# Mutations in a minibinder designed against FliS

The target was the flagellar secretion chaperone FliS from a Gammaproteobacteria bacterium.

Target sequence: MTNVALKAVNQYQSADNSSIAYADPHELILRLMNGAMERIAQARGAIERNETAQKGEFIGKAISIIGGLEGCLDHSQQGELSGNLSDLYQYMIIALTEANMSDDIARLNEISDLLLTIKSAWEQIPDSAKETGA

Starting binder sequence: DKEELEELKAKLDRVKHALKIVEKLIKGTKKEKKETKDKIKALEDADDDDDDEKKKLKDRYFILSILIKVLEYAAKILKDIIDKLKDEIEELQQ

All structures and all changes in binding were computed rather than measured.

## Round 1: A18K and I63V

A18, on the binder's first helix, lay against the target's Q124, while I63, on the second, met L88 and Y91. Together, A18K and I63V probably improved binding, and the variant became the incumbent. K18 stayed against Q124, and V63 kept Y91 but exchanged L88 for L114. The binder's A74 also reached the target's I125, while V70 left L88. The shorter valine may have let the helix settle differently, though either mutation could have supplied the gain.

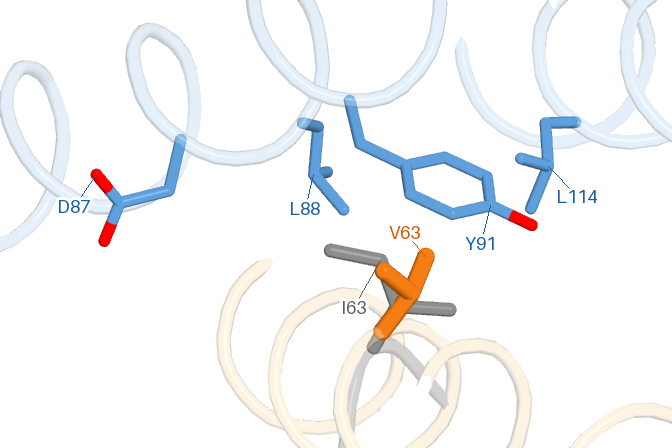
I63V beside the target's D87, L88, Y91 and L114, with the old side chain gray, the new one orange and target residues blue. Throughout, dashed lines are the polar contacts of just the one model drawn; the text follows the consensus of the predictions, so the two can differ.

## Round 2: V63L and I66F

On the second helix, V63 touched the target's Y91 and L114, and I66 touched N84 and L88. Against the target, the V63L/I66F form was predicted to perform far worse than the incumbent. No reliable binding arrangement emerged. Both side chains had grown, so crowding near L88 was a plausible cause.

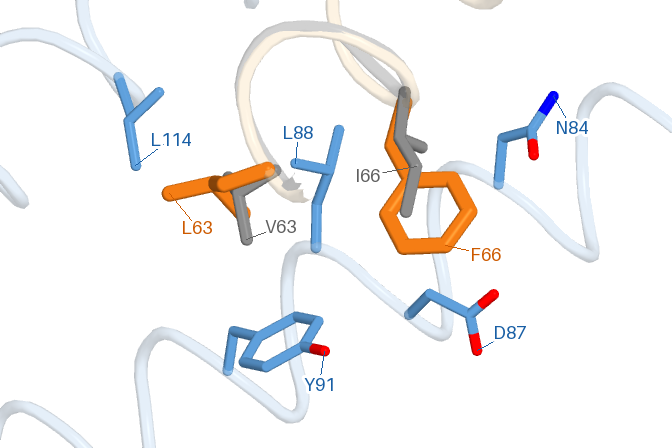
V63L and I66F with the target's N84, D87, L88, Y91 and L114.

## Round 3: K18E, L67F and V70I

K18 adjoined the target's Q124. On the second helix, L67 met L88, T117 and I118, and V70 met L81, N84 and L85. The K18E/L67F/V70I variant was a far weaker predicted binder than the incumbent. It sat differently on the target: E18 touched P126 and hydrogen-bonded to S128, F67 met T117, S120 and A121, and I70 met L81, A121, W122 and I125. The larger side chains may not have fitted the original sites.

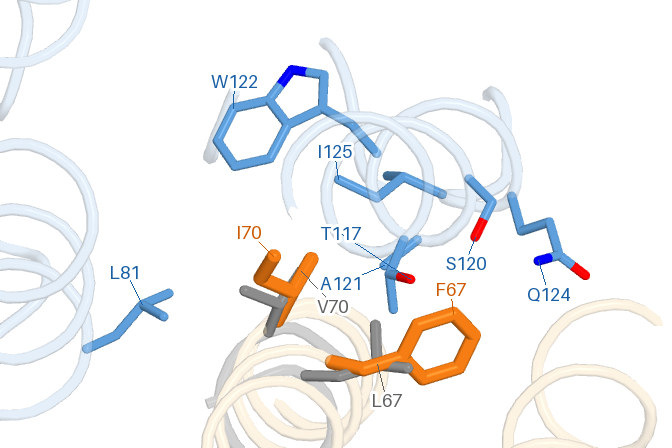
L67F and V70I in superimposed designs, with the target's L81, T117, S120, A121, W122, Q124 and I125.

## Round 4: K11G and D59N

K11, on the first helix, only grazed the target's E131, as D59, on the second, did Y91. K11G with D59N probably made little difference to binding, and the incumbent was retained. G11 had no lasting contact and N59 still brushed Y91, while the binder's R60 and L67 lost packing against E110 and L88, respectively. Both mutated positions seemed peripheral.

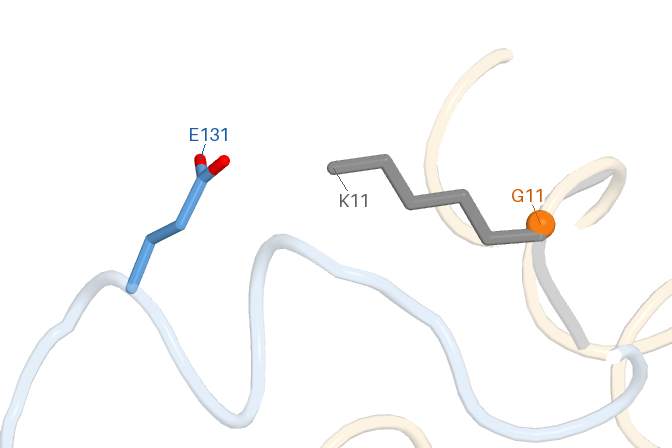
K11G and the target's E131.

## Round 5: D59W, V63I and I66L

Along the second helix, D59 skimmed the target's Y91, V63 met Y91 and L114, and I66 met N84 and L88. The D59W/V63I/I66L form performed far worse than the incumbent in the prediction. W59 found no stable partner, I63 kept the valine's contacts, L66 retained only L88, and the binder's L67 lost L88. The added hydrophobic bulk apparently brought no useful packing.

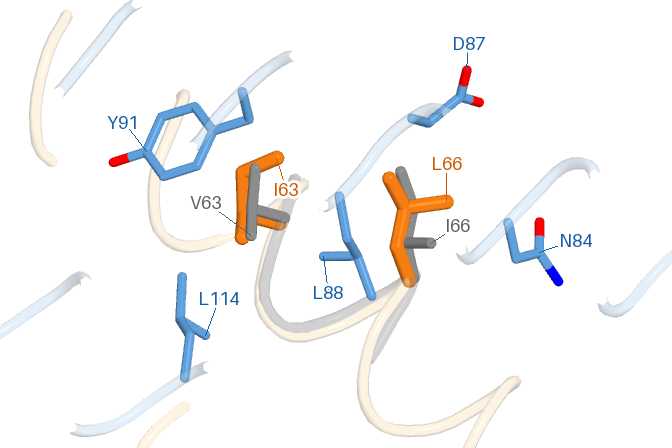
V63I and I66L with the target's N84, D87, L88, Y91 and L114.

## Round 6: K18V and I66V

K18 rested against the target's Q124, and I66 against N84 and L88. The K18V/I66V variant was expected to bind far more weakly than the incumbent. It could not be placed on the target with confidence. Both side chains had shrunk, so crowding was an unlikely explanation; losing the lysine, or introducing a poor helix former at 18, may have mattered.

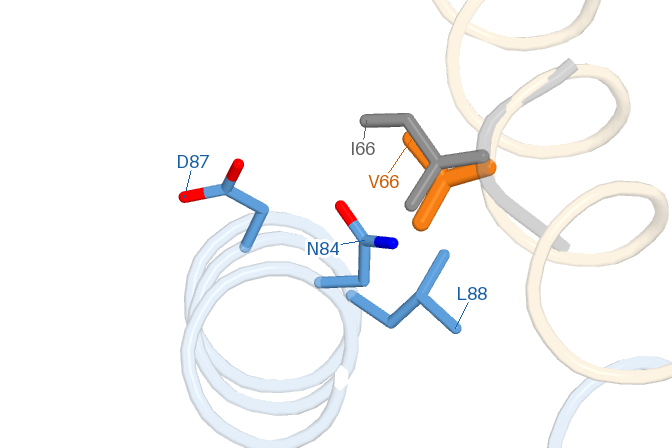
I66V superimposed on the incumbent's complex, with the target's N84, D87 and L88.

## Round 7: K18N, L25F and V70I

On the first helix, K18 touched the target's Q124 and L25 covered S120 and A121; on the second, V70 met L81, N84 and L85. K18N, L25F and V70I together probably impaired binding severely. N18 added a hydrogen bond to the Q124 backbone and I70 kept the valine's partners, but F25 lost A121. The binder's I66 and L67 also left L88, and A74 left I125, suggesting that the larger residues held the helices away from the target.

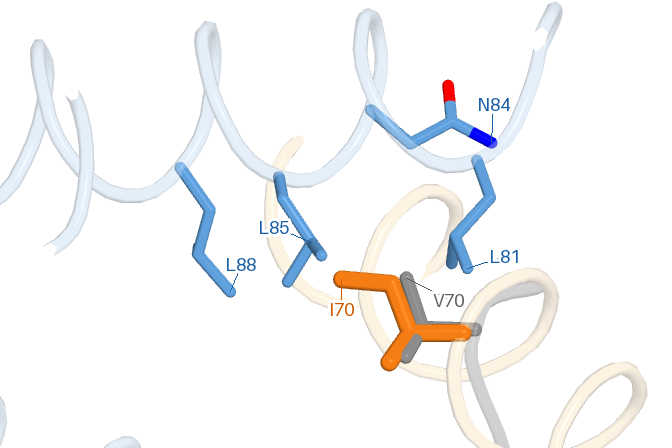
V70I with the target's L81, N84, L85 and L88.

## Round 8: I21N and L78M

I21 and L78 approached the target's Q124 from the first and second helices, respectively. The I21N/L78M form was modelled to perform far worse than the incumbent. Yet N21 hydrogen-bonded to Q124, M78 added I125, and the binder's V15 reached P126, although L67 lost L88. These contacts did not readily explain the decline; the hydrogen bond may not have repaid the loss of a nonpolar residue at 21.

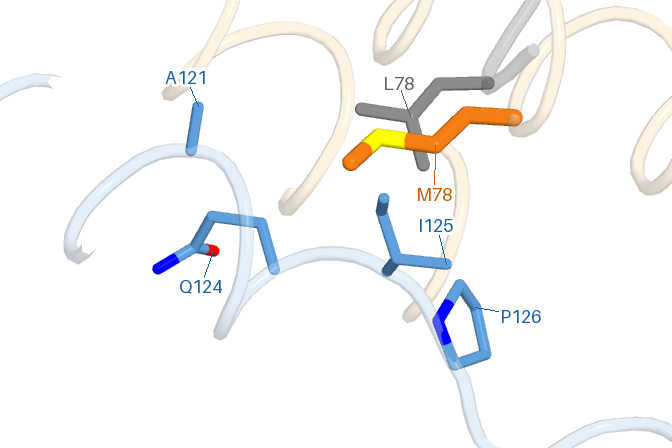
L78M with the target's A121, Q124, I125 and P126.

## Round 9: K56G, Y73K and L78A

On the second helix, K56 formed a salt bridge with the target's D104 while lying near the like-charged R107. Y73 touched L81, and L78 touched Q124. The K56G/Y73K/L78A variant was a far weaker binder than the incumbent by prediction, and no dependable complex was obtained. Removing the salt bridge, placing a charge near L81 and shortening residue 78 could each have contributed.

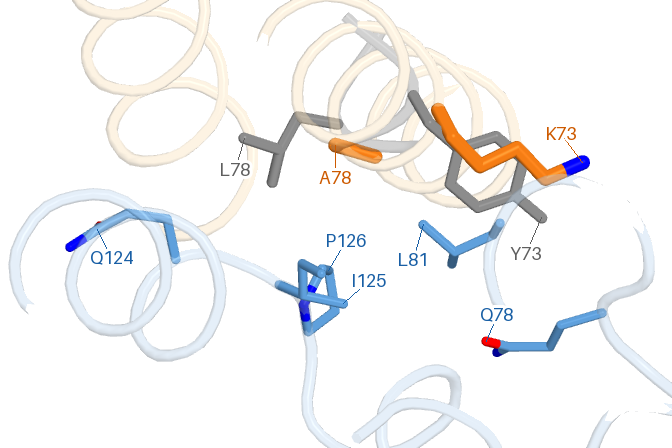
Y73K and L78A with the target's Q78, L81, Q124, I125 and P126.

## Round 10: V70L and L71Y

Midway along the second helix, V70 met the target's L81, N84 and L85, and L71 met T117. V70L with L71Y probably weakened binding greatly. The binder's position on the target became uncertain. As with both V70I variants, enlargement at 70 accompanied a poor result, suggesting limited room, although the bulky tyrosine might also have been responsible.

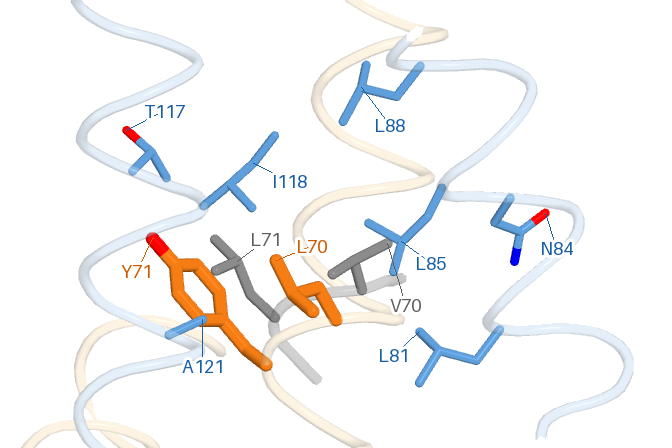
V70L and L71Y with the target's L81, N84, L85, L88, T117, I118 and A121.

## Round 11: K18Q and K56E

K18 lay against the target's Q124, and K56 paired with D104 near R107. Against the target, the K18Q/K56E form was computed to fare far worse than the incumbent. Q18 preserved the Q124 contact, but E56 lost the salt bridge and only brushed R107. The pair made an already acidic binder more negative, which may have been unfavorable near the target's D104 and E123.

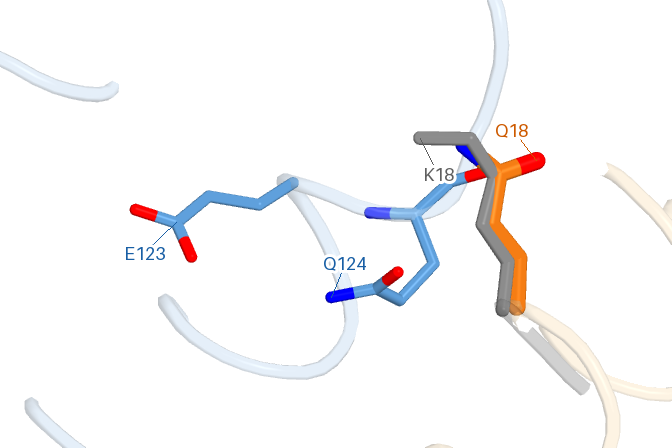
K18Q with the target's E123 and Q124.

## Round 12: L25E, K69R and Y73K

L25 covered the target's S120 and A121, while on the second helix K69 lightly touched N84 and Y73 met L81. The L25E/K69R/Y73K variant was predicted to be a far weaker binder than the incumbent. R69 and K73 kept their predecessors' contacts, but E25 lost A121 and merely skimmed T117 and S120. A carboxylate was probably a poor substitute for leucine over this small, uncharged patch.

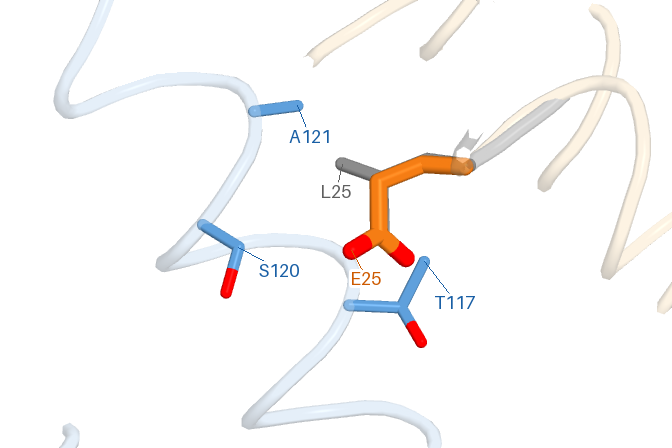
L25E with the target's T117, S120 and A121.

## Round 13: H17A and Y73I

H17, on the first helix, had no persistent target contact, whereas Y73 leaned on the target's L81. H17A with Y73I probably impaired binding substantially. A17 also made no contact, and I73 kept L81 and added E80. The contacts offered little explanation, though isoleucine could not hydrogen-bond with the polar side chains nearby.

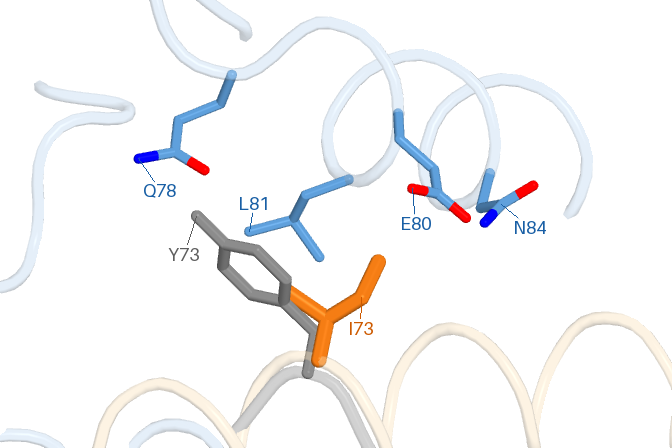
Y73I with the target's Q78, E80, L81 and N84.

## Round 14: L64W, I66Y and I81V

On the second helix, L64 grazed the target's L114, I66 met N84 and L88, and I81 met the loop residue P126. The L64W/I66Y/I81V form was expected to perform far worse than the incumbent. No trustworthy arrangement was found. As with I66F, an aromatic ring may have been too large at 66, though the tryptophan and the shortened residue 81 were also suspects.

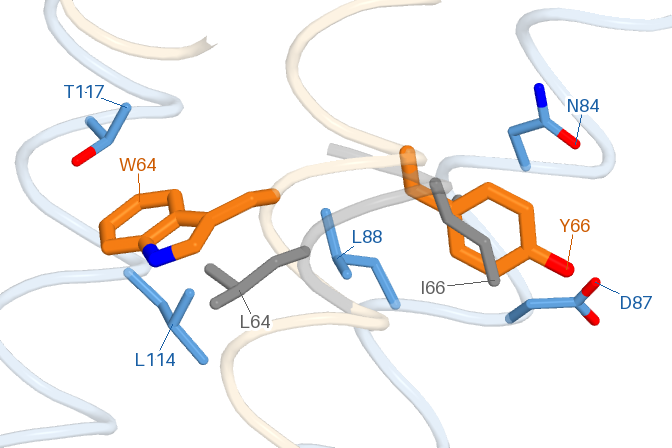
L64W and I66Y with the target's N84, D87, L88, L114 and T117.

## Round 15: I21V, I66T and A74I

I21 touched the target's Q124, I66 met N84 and L88, and A74, on the second helix, met I125. The I21V/I66T/A74I variant was a stronger predicted binder than the incumbent and replaced it. V21 and T66 kept their predecessors' partners, while I74 spanned A121, W122 and I125. The binder's L78 gained P126, and I77 lost I125. Isoleucine plausibly filled a hydrophobic space that alanine had left open, and threonine may have suited the polar edge at N84, but neither was tested alone.

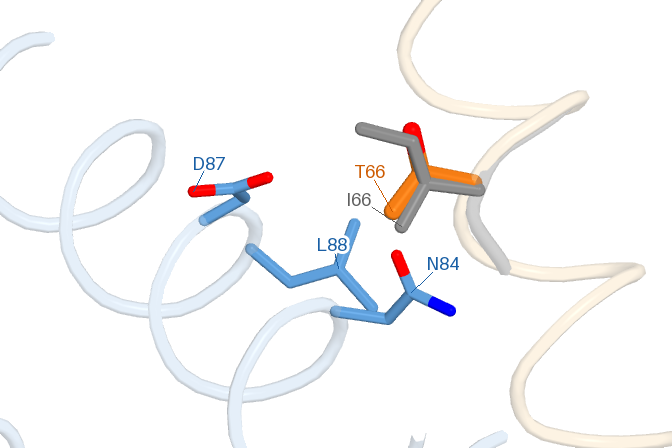
I66T with the target's N84, D87 and L88.

## Round 16: K18L, R60S and I81R

K18 adjoined the target's Q124; on the second helix, R60 formed a salt bridge with E110 and I81 rested on P126. K18L, R60S and I81R together probably weakened binding sharply, and no convincing complex resulted. Serine could not preserve the salt bridge, and arginine placed a charge at a nonpolar contact. Once again, replacing K18 accompanied a large predicted loss.

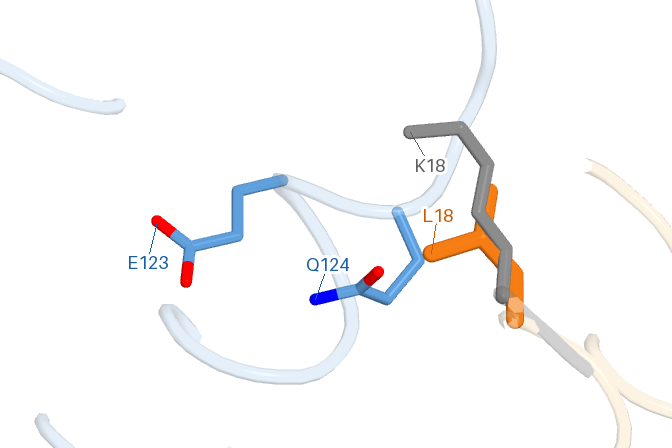
K18L superimposed on the incumbent's complex, with the target's E123 and Q124.

## Round 17: T66N, Y73Q and L78N

On the second helix, T66 met the target's N84 and L88, Y73 met L81, and L78 met Q124 and P126. The T66N/Y73Q/L78N form was predicted to perform about on a par with the incumbent, which was kept. N66 retained only L88. Q73 lay against E80 and L81, hydrogen-bonding to E80, N84 and the L81 backbone, while N78 kept P126 and bonded to the Q124 backbone. Elsewhere, the binder's V15 gained P126, V70 regained L88 and V22 lost A121. The new hydrogen bonds may have offset the lost hydrophobic surface.

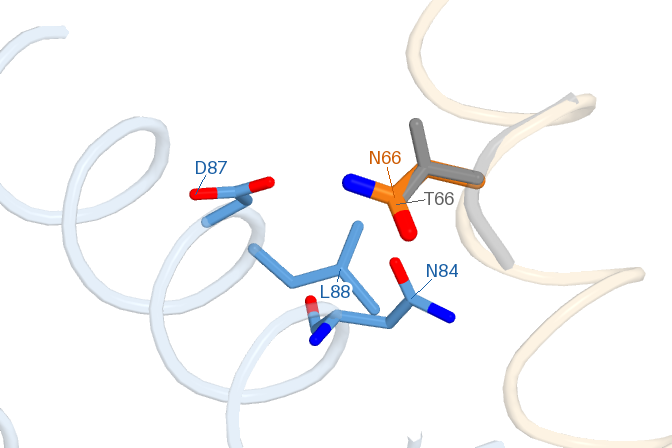
T66N with the target's N84, D87 and L88.

## The final design and what the predictions favored

The best design came from round 15 and carried A18K, I21V, I63V, I66T and A74I. Its interface was modelled with confidence, and its predicted binding was far better than that of the starting design.

Final binder sequence: DKEELEELKAKLDRVKHKLKVVEKLIKGTKKEKKETKDKIKALEDADDDDDDEKKKLKDRYFVLSTLIKVLEYIAKILKDIIDKLKDEIEELQQ

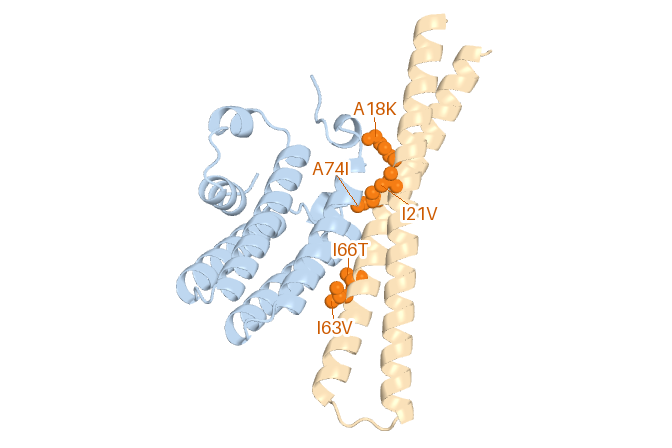
The whole final complex, with the target pale blue, the binder pale orange and side chains that differ from the start as orange spheres.

Because mutations always came in groups, the preferences at single positions remained inferences. The predictions favored a closely fitted aliphatic core on the binder's second helix: valine at 63 against the target's Y91 and L114, leucine at 67 against L88, T117 and I118, valine at 70 against L81 and L85, leucine at 71 against T117, and isoleucine at 74 against A121, W122 and I125. On the first helix, they favored nonpolar V21, V22 and L25 over the target's S120, A121 and Q124, with lysine at 18 beside Q124.

The edges appeared to accept neutral polar side chains, with threonine or asparagine at binder position 66, tyrosine or glutamine at 73, and leucine or asparagine at 78. The favored designs kept the binder's I81 against the target's P126, R60 for pairing with E110, and K56, which could pair with D104.

The predictions argued against enlarging binder positions 63, 67 or 70, introducing aromatic rings at 25, 64, 66 or 71, placing charges at 25, 73 or 81, and giving up K18, K56 or R60.